# Shaping a nanobody against a DUF4148 protein

Our target is a DUF4148 domain-containing protein from Burkholderiales: MSIRMTITRGVAAAFVGLGALAAVPAAQAETRWEAAHPRRDQVLDRTGHLHQRIARERREGEISPARAHALQLRVRRVRAREQALARRNGGYITPAQQAALNRQENRLSQRVGP

Our starting binder is this nanobody, numbered sequentially along its chain: DVQLVESGGGLVQPGGSLRLSCAASGFDFDFYNMGWFRQAPGKEREFIGTIRNTGNSTWYAVSEKGRFTISRDNSKNTLYLQMNSLRPEDTAVYYCARLSVIGGRLVPDYWGQGTLVTVSS

Modelled complex:
Amino acid sequence: MSIRMTITRGVAAAFVGLGALAAVPAAQAETRWEAAHPRRDQVLDRTGHLHQRIARERREGEISPARAHALQLRVRRVRAREQALARRNGGYITPAQQAALNRQENRLSQRVGP
Amino acid sequence: DVQLVESGGGLVQPGGSLRLSCAASGFDFDFYNMGWFRQAPGKEREFIGTIRNTGNSTWYAVSEKGRFTISRDNSKNTLYLQMNSLRPEDTAVYYCARLSVIGGRLVPDYWGQGTLVTVSS
């Protein structure tokens, strides 16, 4: 059975030989875990986005390797805190915990830039 | 330099099992969702499934349901595909891929070289 291919805007430009023919189906990329844990999913997705932004800025020479390393440690602390809170709450985080984690991510996002 | 190297492919009899590995280097593996794909001769590359960066959730294409298990060991920078109850139609080159979030979608941005799995009597 073939999965219907979905072209996303970023894939066609970056991966000529691997392009749109091999994309993850857009509608099925969301996991059942994500649907069951929307607050955790939101926080953890942001850590991935922040990490990828920092990695890109380092690769492009916008920040030094040392600064990129320091920022990535902060990203790891957010993820570690989220995981610790979830363990305390049976695999979930509360709206208040989500808000606190988002405040940490907001401060970090400001330090990374656009 | 992002590098993904699949291994563990080979010849296996129908009904058998095989575990594929994907060794990752050149990036912080534990911050990326990863995926497995396969491509049978003359066919389009087919999505098998994905696993969250922390390993706490997986999602699979409906067609493989129940026979394949994706896992990862972030301490070893390794992604795995356990395939059970193999059938001749599972014969394909299997690829791992790193997935980035672009525009709210998971998009493969780096691929391994592939490992051949042949299911035959």

Every structure and every change in binding that follows is a prediction, not a measurement.

## L99->V and R105->G

We begin with L99->V and R105->G in the binder's CDR3, and its predicted hold on the target is neither tighter nor looser. One substitution shortens a hydrophobic side chain, and the other removes a positive charge. Neither design can be placed reliably on the target, so we have no contacts to interpret. The starting design remains our template, the best design so far, from which the next variant is made.

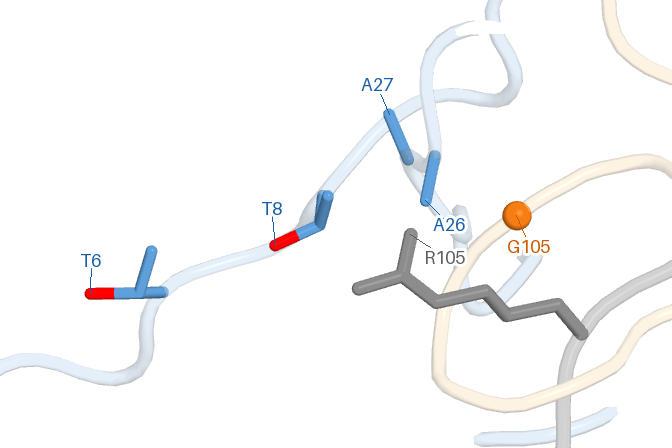
R105->G near target T6, T8, A26 and A27, with the old side chain gray, the new one orange and the target's residues blue. The close-ups each come from a single predicted structure, whose polar contacts are dashed; the discussion ignores those that don't recur across predictions.

## L99->Y and V101->Y

The binder bearing L99->Y and V101->Y is predicted to stick better than the template, and it now has a defined position. In CDR3, Y101 hydrogen-bonds to target H49, lies against H49 and Q52, and makes a backbone hydrogen bond with Q52. Binder Y99 only grazes target A26 and Q52. Tyrosine's broad ring and hydroxyl plausibly suit this polar stretch of helix, though we cannot divide the credit. Both tyrosines enter the template.

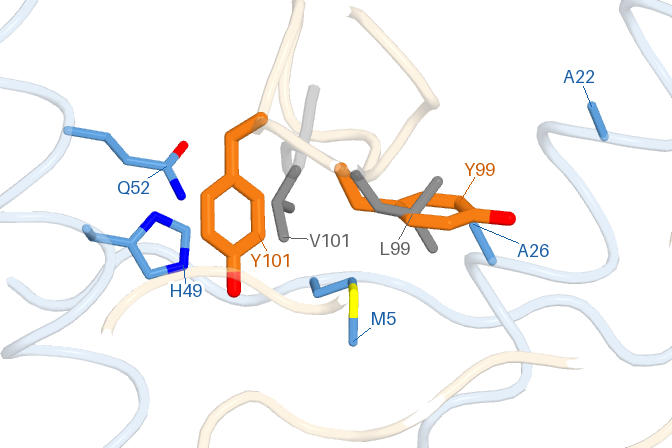
L99->Y and V101->Y, with the earlier binder superimposed on the variant, near target A26, H49 and Q52.

## F31->N and R52->Y

In the F31->N and R52->Y variant, the modelled hold is far weaker, and the binder loses its defined position. In the template, F31 of CDR1 nestles among target T47, H51, V75, R76 and R79, while R52 of CDR2 forms salt bridges with target E34, D41 and D45. A small amide cannot fill the space of that ring, and tyrosine has no charge to offer those acids. Either loss could explain the result, and we keep the template.

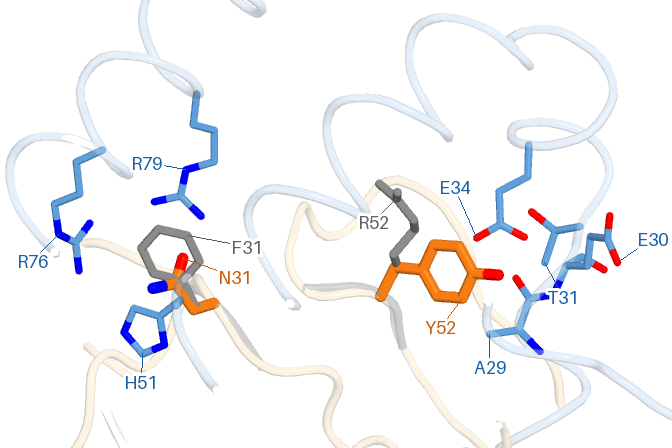
F31->N and R52->Y, overlaid on the template's pose, near target E34, H51, R76 and R79.

## T50->L

Next comes T50->L in CDR2, and the computed hold is about the same. Neither threonine nor leucine makes lasting contact with the target here, which may be why the swap matters little. The binder shifts and its W59 meets target E30, without evident benefit. T50 stays.

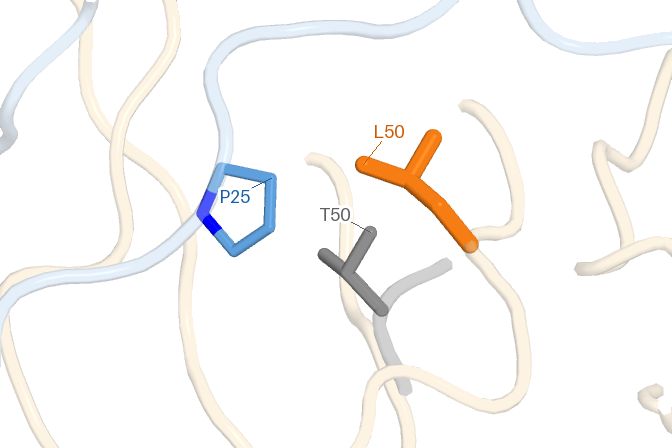
T50->L beside target P25.

## S57->G and V107->T

With S57->G and V107->T, the binder is expected to stick far better than the template. Binder S57 hydrogen-bonds to target T31, whereas glycine only brushes T31 and W33. Position 107, in CDR3, has no stable contact before or after. The binder does move, bringing its framework F37 against target V24. Perhaps glycine's flexibility lets CDR2 settle differently, but the contacts do not explain so large a gain. We carry both substitutions forward.

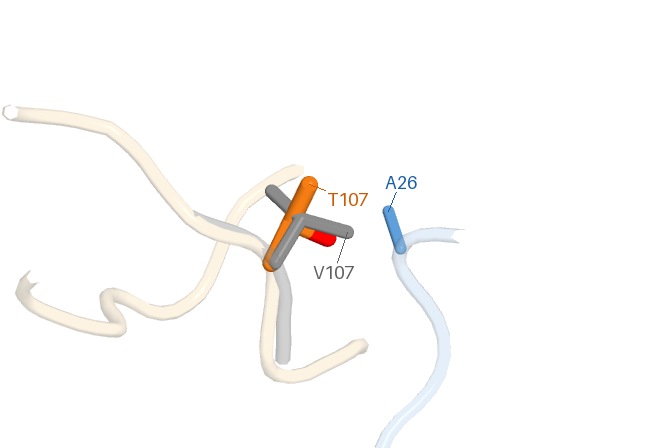
V107->T near target A26, with the earlier binder superimposed on the variant.

## G57->S and Y101->R

In the G57->S and Y101->R variant, the predicted hold is weaker. The template's Y101 covers target G48, H49 and Q52. Arginine hydrogen-bonds to H49 but lets go of G48 and Q52, while the restored serine rests on target W33. As the binder shifts, its D28, F31 and F37 lose their respective links to target H51 (a hydrogen bond), T47 and V24. A flexible arginine may cover the helix less well than a flat ring, though the serine could also be responsible. Neither is kept.

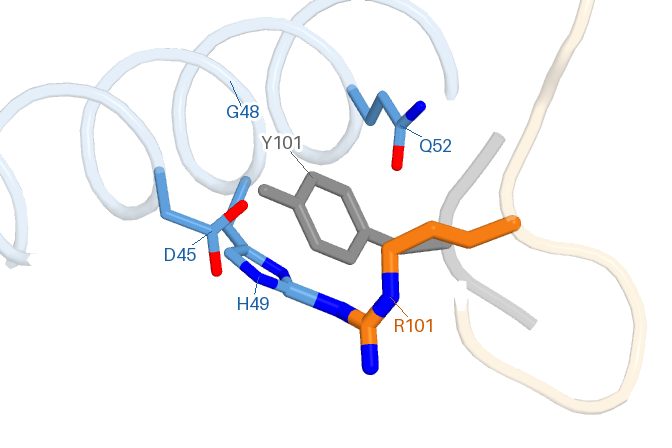
Y101->R among target D45, G48, H49 and Q52.

## D30->W and L106->T

Now take D30->W and L106->T: the modelled hold is far looser, with no reliable placement. In the template, binder D30 forms salt bridges with target R76 and R79, plus a backbone hydrogen bond with R79, while binder L106 merely skims target A26 and Q28. Trading a well-paired charge for a bulky neutral ring seems the likelier cause. The template stands.

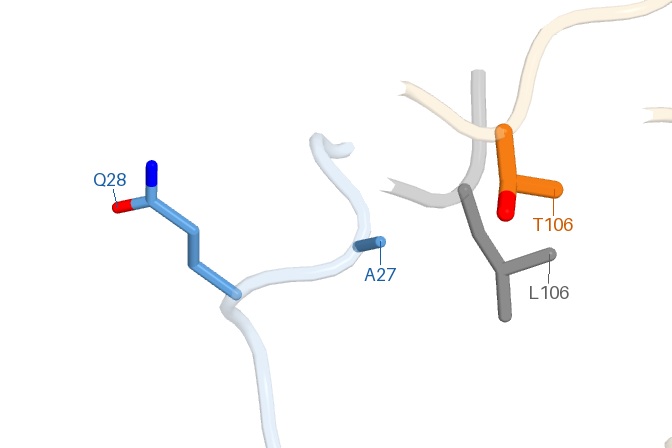
L106->T beside target A27 and Q28.

## D30->E and L106->N

The binder bearing D30->E and L106->N is predicted to stick worse than the template. Glutamate preserves the salt bridge to target R76 and the backbone bond to R79, but loses the R79 salt bridge. Binder N106 only grazes target A26. Elsewhere, binder F31 and N53 gain hydrogen bonds to target Q52 and R79 respectively, while binder R52 leaves target W33. Keeping the charge may limit the damage, yet the shorter aspartate appears to fit the arginines better. We retain D30 and L106.

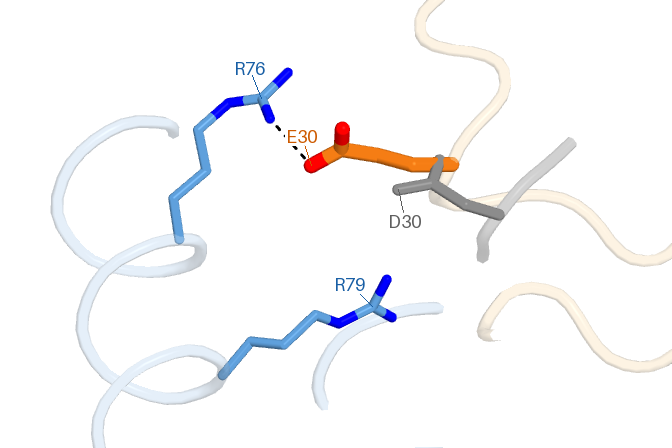
D30->E with target R76 and R79.

## P108->I

In the P108->I variant, the computed hold is weaker. Neither residue at this CDR3 position has a lasting target contact, but the binder shifts and its F37 comes off target V24. Proline restricts the backbone, so the effect may travel through the shape of the loop. The template is unchanged.

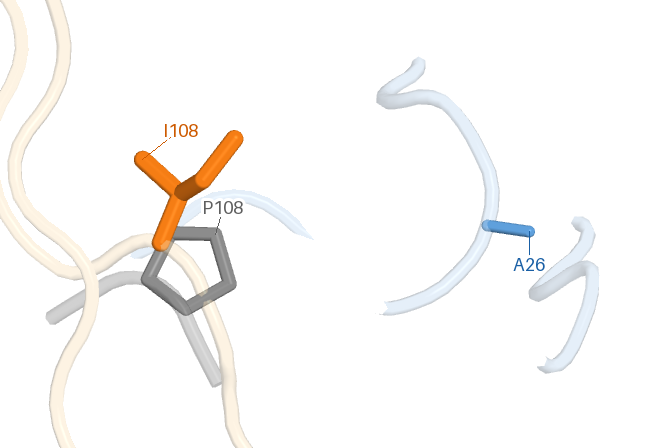
P108->I near target A26.

## F31->P and Y32->H

The change here is F31->P with Y32->H, and the predicted hold is far looser. The template's F31 sits between the target's T47 and H51 on one side and V75, R76 and R79 on the other, and its Y32 also leans on H51. The variant finds no dependable position. Proline removes the large ring and may bend CDR1, while histidine offers less surface than tyrosine. We discard both.

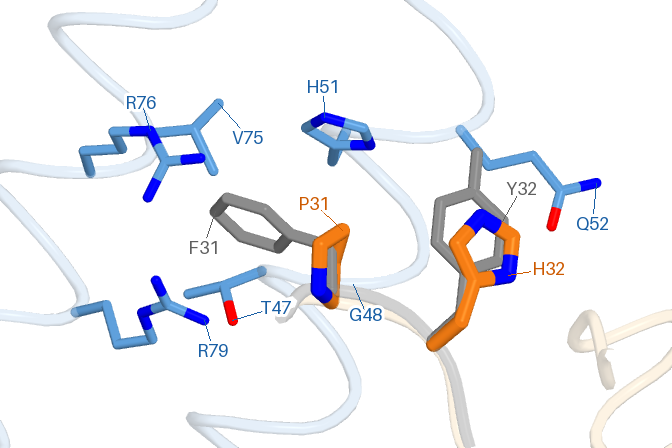
F31->P and Y32->H, overlaid on the template's pose, among target T47, H51, V75, R76 and R79.

## N33->T and L106->Y

With N33->T and L106->Y, the binder is expected to stick worse than the template. Y106 gains a hydrogen bond to target H49, but binder position 33 loses its bond to target Q28, perhaps because threonine has less reach. Binder F31 adds a backbone bond with target Q52, while binder F37, T50 and R52 slip off target V24, Q28 and W33 respectively. The new bonds apparently do not repay these losses, so we keep the template.

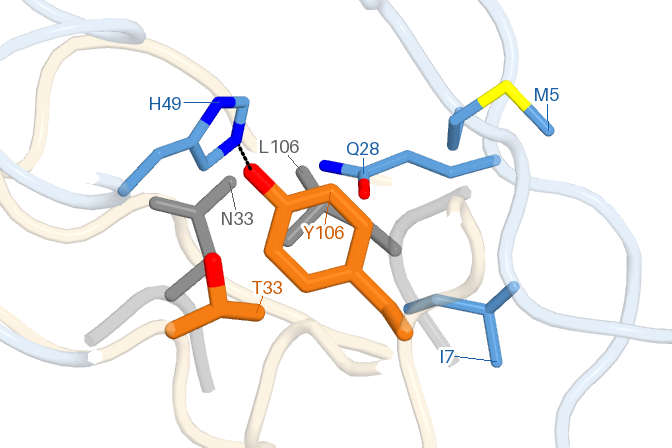
N33->T and L106->Y with target M5, I7, Q28 and H49.

## G57->S and Y101->E

In the G57->S and Y101->E variant, the modelled hold is far weaker, and no clear binding position remains. We again give up the ring that covers target G48, H49 and Q52. Because the earlier Y101->R variant carries the same serine, we can compare them directly: glutamate fares worse than arginine at 101. Repulsion from nearby target D45 is one possible reason. Neither substitution is kept.

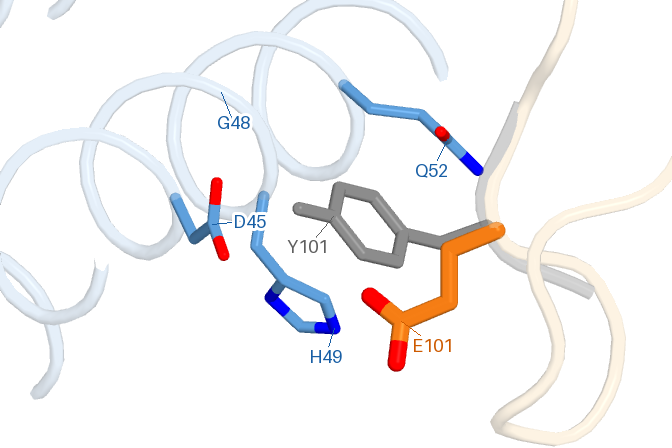
Y101->E, overlaid on the template's pose, near target D45, G48, H49 and Q52.

## N53->L and P108->I

Now we have N53->L with P108->I, and the predicted hold is tighter. Binder N53 has no lasting contact, whereas leucine lightly touches target L44, D45, T47, G48 and R79. I108 still has no stable partner. In the shifted complex, binder T54 meets target L44 and binder F31 gains a backbone bond with target Q52, although binder F37, T50 and R52 leave target V24, Q28 and W33.

Remember that P108->I alone is unfavorable on this same template. The gain therefore points to leucine, whose nonpolar side chain may suit the helix surface around target L44 and G48. Both substitutions enter the template.

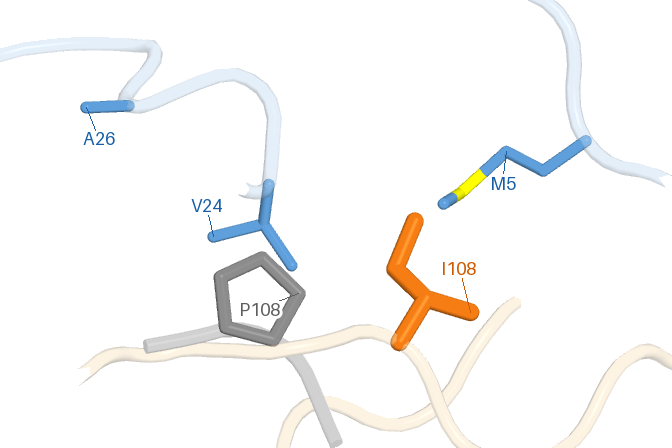
P108->I near target M5, V24 and A26.

## D28->S and Y32->M

The binder bearing D28->S and Y32->M is predicted to stick far worse than the template. Binder D28 hydrogen-bonds to target H51 and forms a salt bridge with R76, but the short, neutral serine hardly reaches either. Binder Y32 rests on target H51 and Q52, and methionine holds neither. Binder F31 also loses its backbone bond with target Q52, while binder F47 picks up target V24. CDR1 seems to lose much of its grip, and we keep the template.

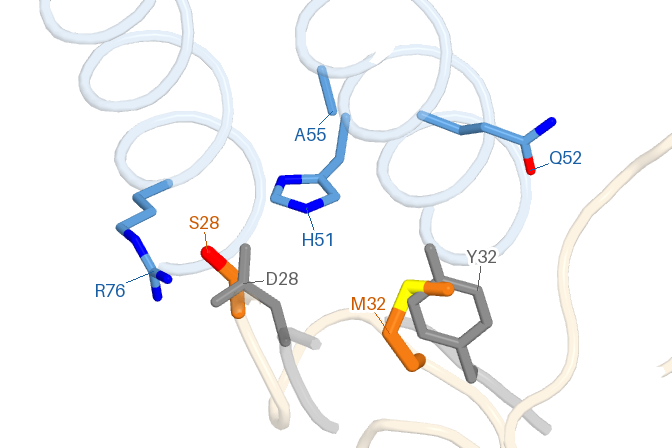
D28->S and Y32->M with target H51, Q52, A55 and R76.

## L53->Q and Y99->V

In the L53->Q and Y99->V variant, the computed hold is far weaker, with no trustworthy placement. Both original residues make only light contact, L53 around target L44 and G48, and Y99 at target Q52. Those contacts alone do not explain the size of the drop. Glutamine may be too polar, or the tyrosine may support the shape of CDR3. L53 and Y99 stay.

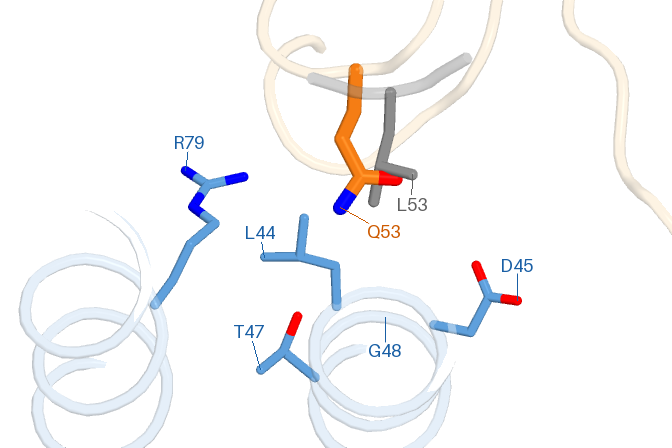
L53->Q among target L44, D45, T47, G48 and R79.

## D28->M and T54->P

For D28->M with T54->P, the modelled hold is far looser. Methionine lies against target H51 and R76 but cannot reproduce aspartate's hydrogen bond or salt bridge. Proline keeps contact with target L44 and adds W33 and D41. Elsewhere, binder Y32 gains a hydrogen bond to target H51 and binder R52 meets target T31, but binder F31 loses its backbone bond and binder N56 leaves target W33. Added surface contact may be a poor substitute for polar pairing, or proline may distort CDR2. We take neither forward.

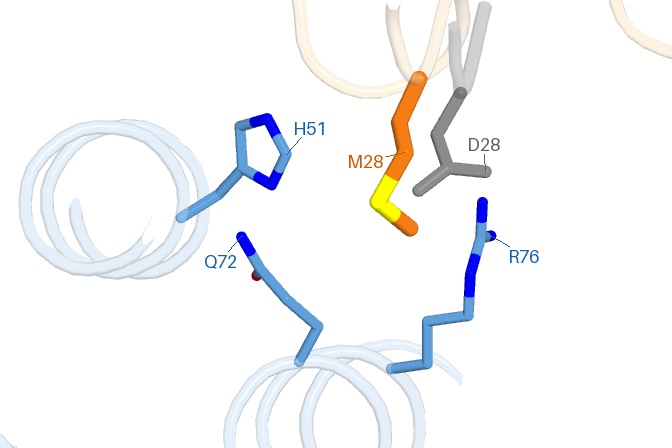
D28->M with target H51, Q72 and R76.

## R52->K

The binder bearing R52->K is expected to stick better than the template. In the current template, binder R52 pairs only with target E34. After a shift, lysine keeps that contact and also forms salt bridges with target D41 and D45. Arginine reaches these same acids in an earlier template, so lysine's compact charged tip may simply fit the present arrangement better. We keep it.

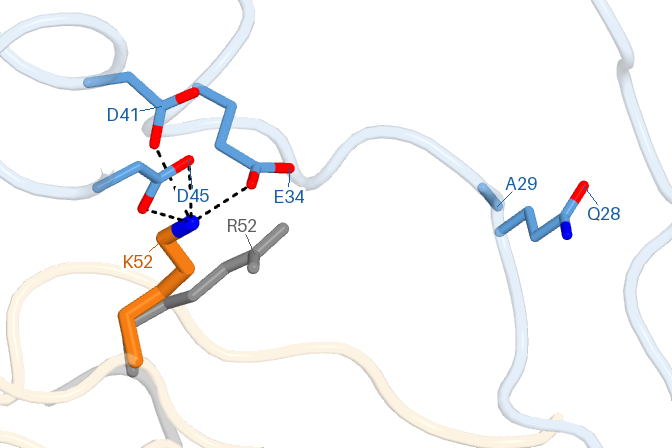
R52->K with target E34, D41 and D45.

## What this target wants from a binder

The best design overall combines R52->K, N53->L, S57->G, L99->Y, V101->Y, V107->T and P108->I. It has a confidently modelled interface and is predicted to bind far better than the start.

Here is its sequence: DVQLVESGGGLVQPGGSLRLSCAASGFDFDFYNMGWFRQAPGKEREFIGTIKLTGNGTWYAVSEKGRFTISRDNSKNTLYLQMNSLRPEDTAVYYCARYSYIGGRLTIDYWGQGTLVTVSS

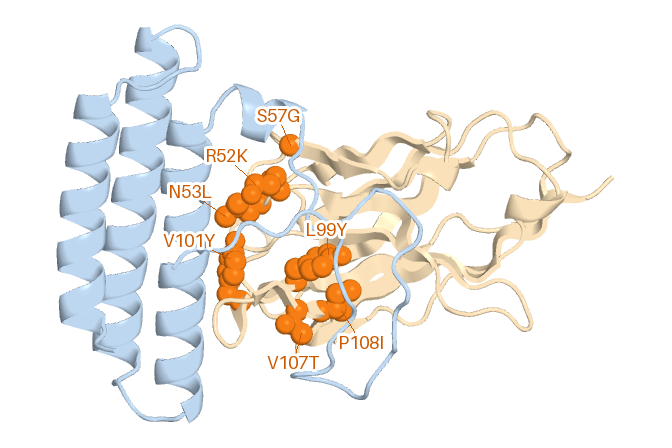
The whole final complex, with the target pale blue, the binder pale orange and side chains that differ from the start as orange spheres.

In CDR1, the predictions favor short acids next to aromatic rings. Binder D28 hydrogen-bonds to target H51, and binder D30 pairs with target R76 and R79. The ring of F31 lies among target T47, H51, V75 and those arginines, while that of Y32 covers target H51 and Q52.

In CDR2, they favor a positive charge at 52, here lysine, facing target E34, D41 and D45, with a nonpolar leucine at 53. In CDR3, they favor tyrosine at 101 against target G48, H49 and Q52. Binder G57, Y99 and T107 belong to favorable pairs of substitutions, though their separate contributions are unknown. Binder T54, N56 and W59, with framework R45 and F47, supply further surface contact.

The predictions argue against stripping CDR1 of its acids or rings, neutralizing position 52, or putting a charge, especially a negative one, at 101. These warnings come from paired substitutions, so they remain inferences. Together they suggest that this target rewards matched charges and well-seated rings, and that a new contact is worth little if it costs one of those.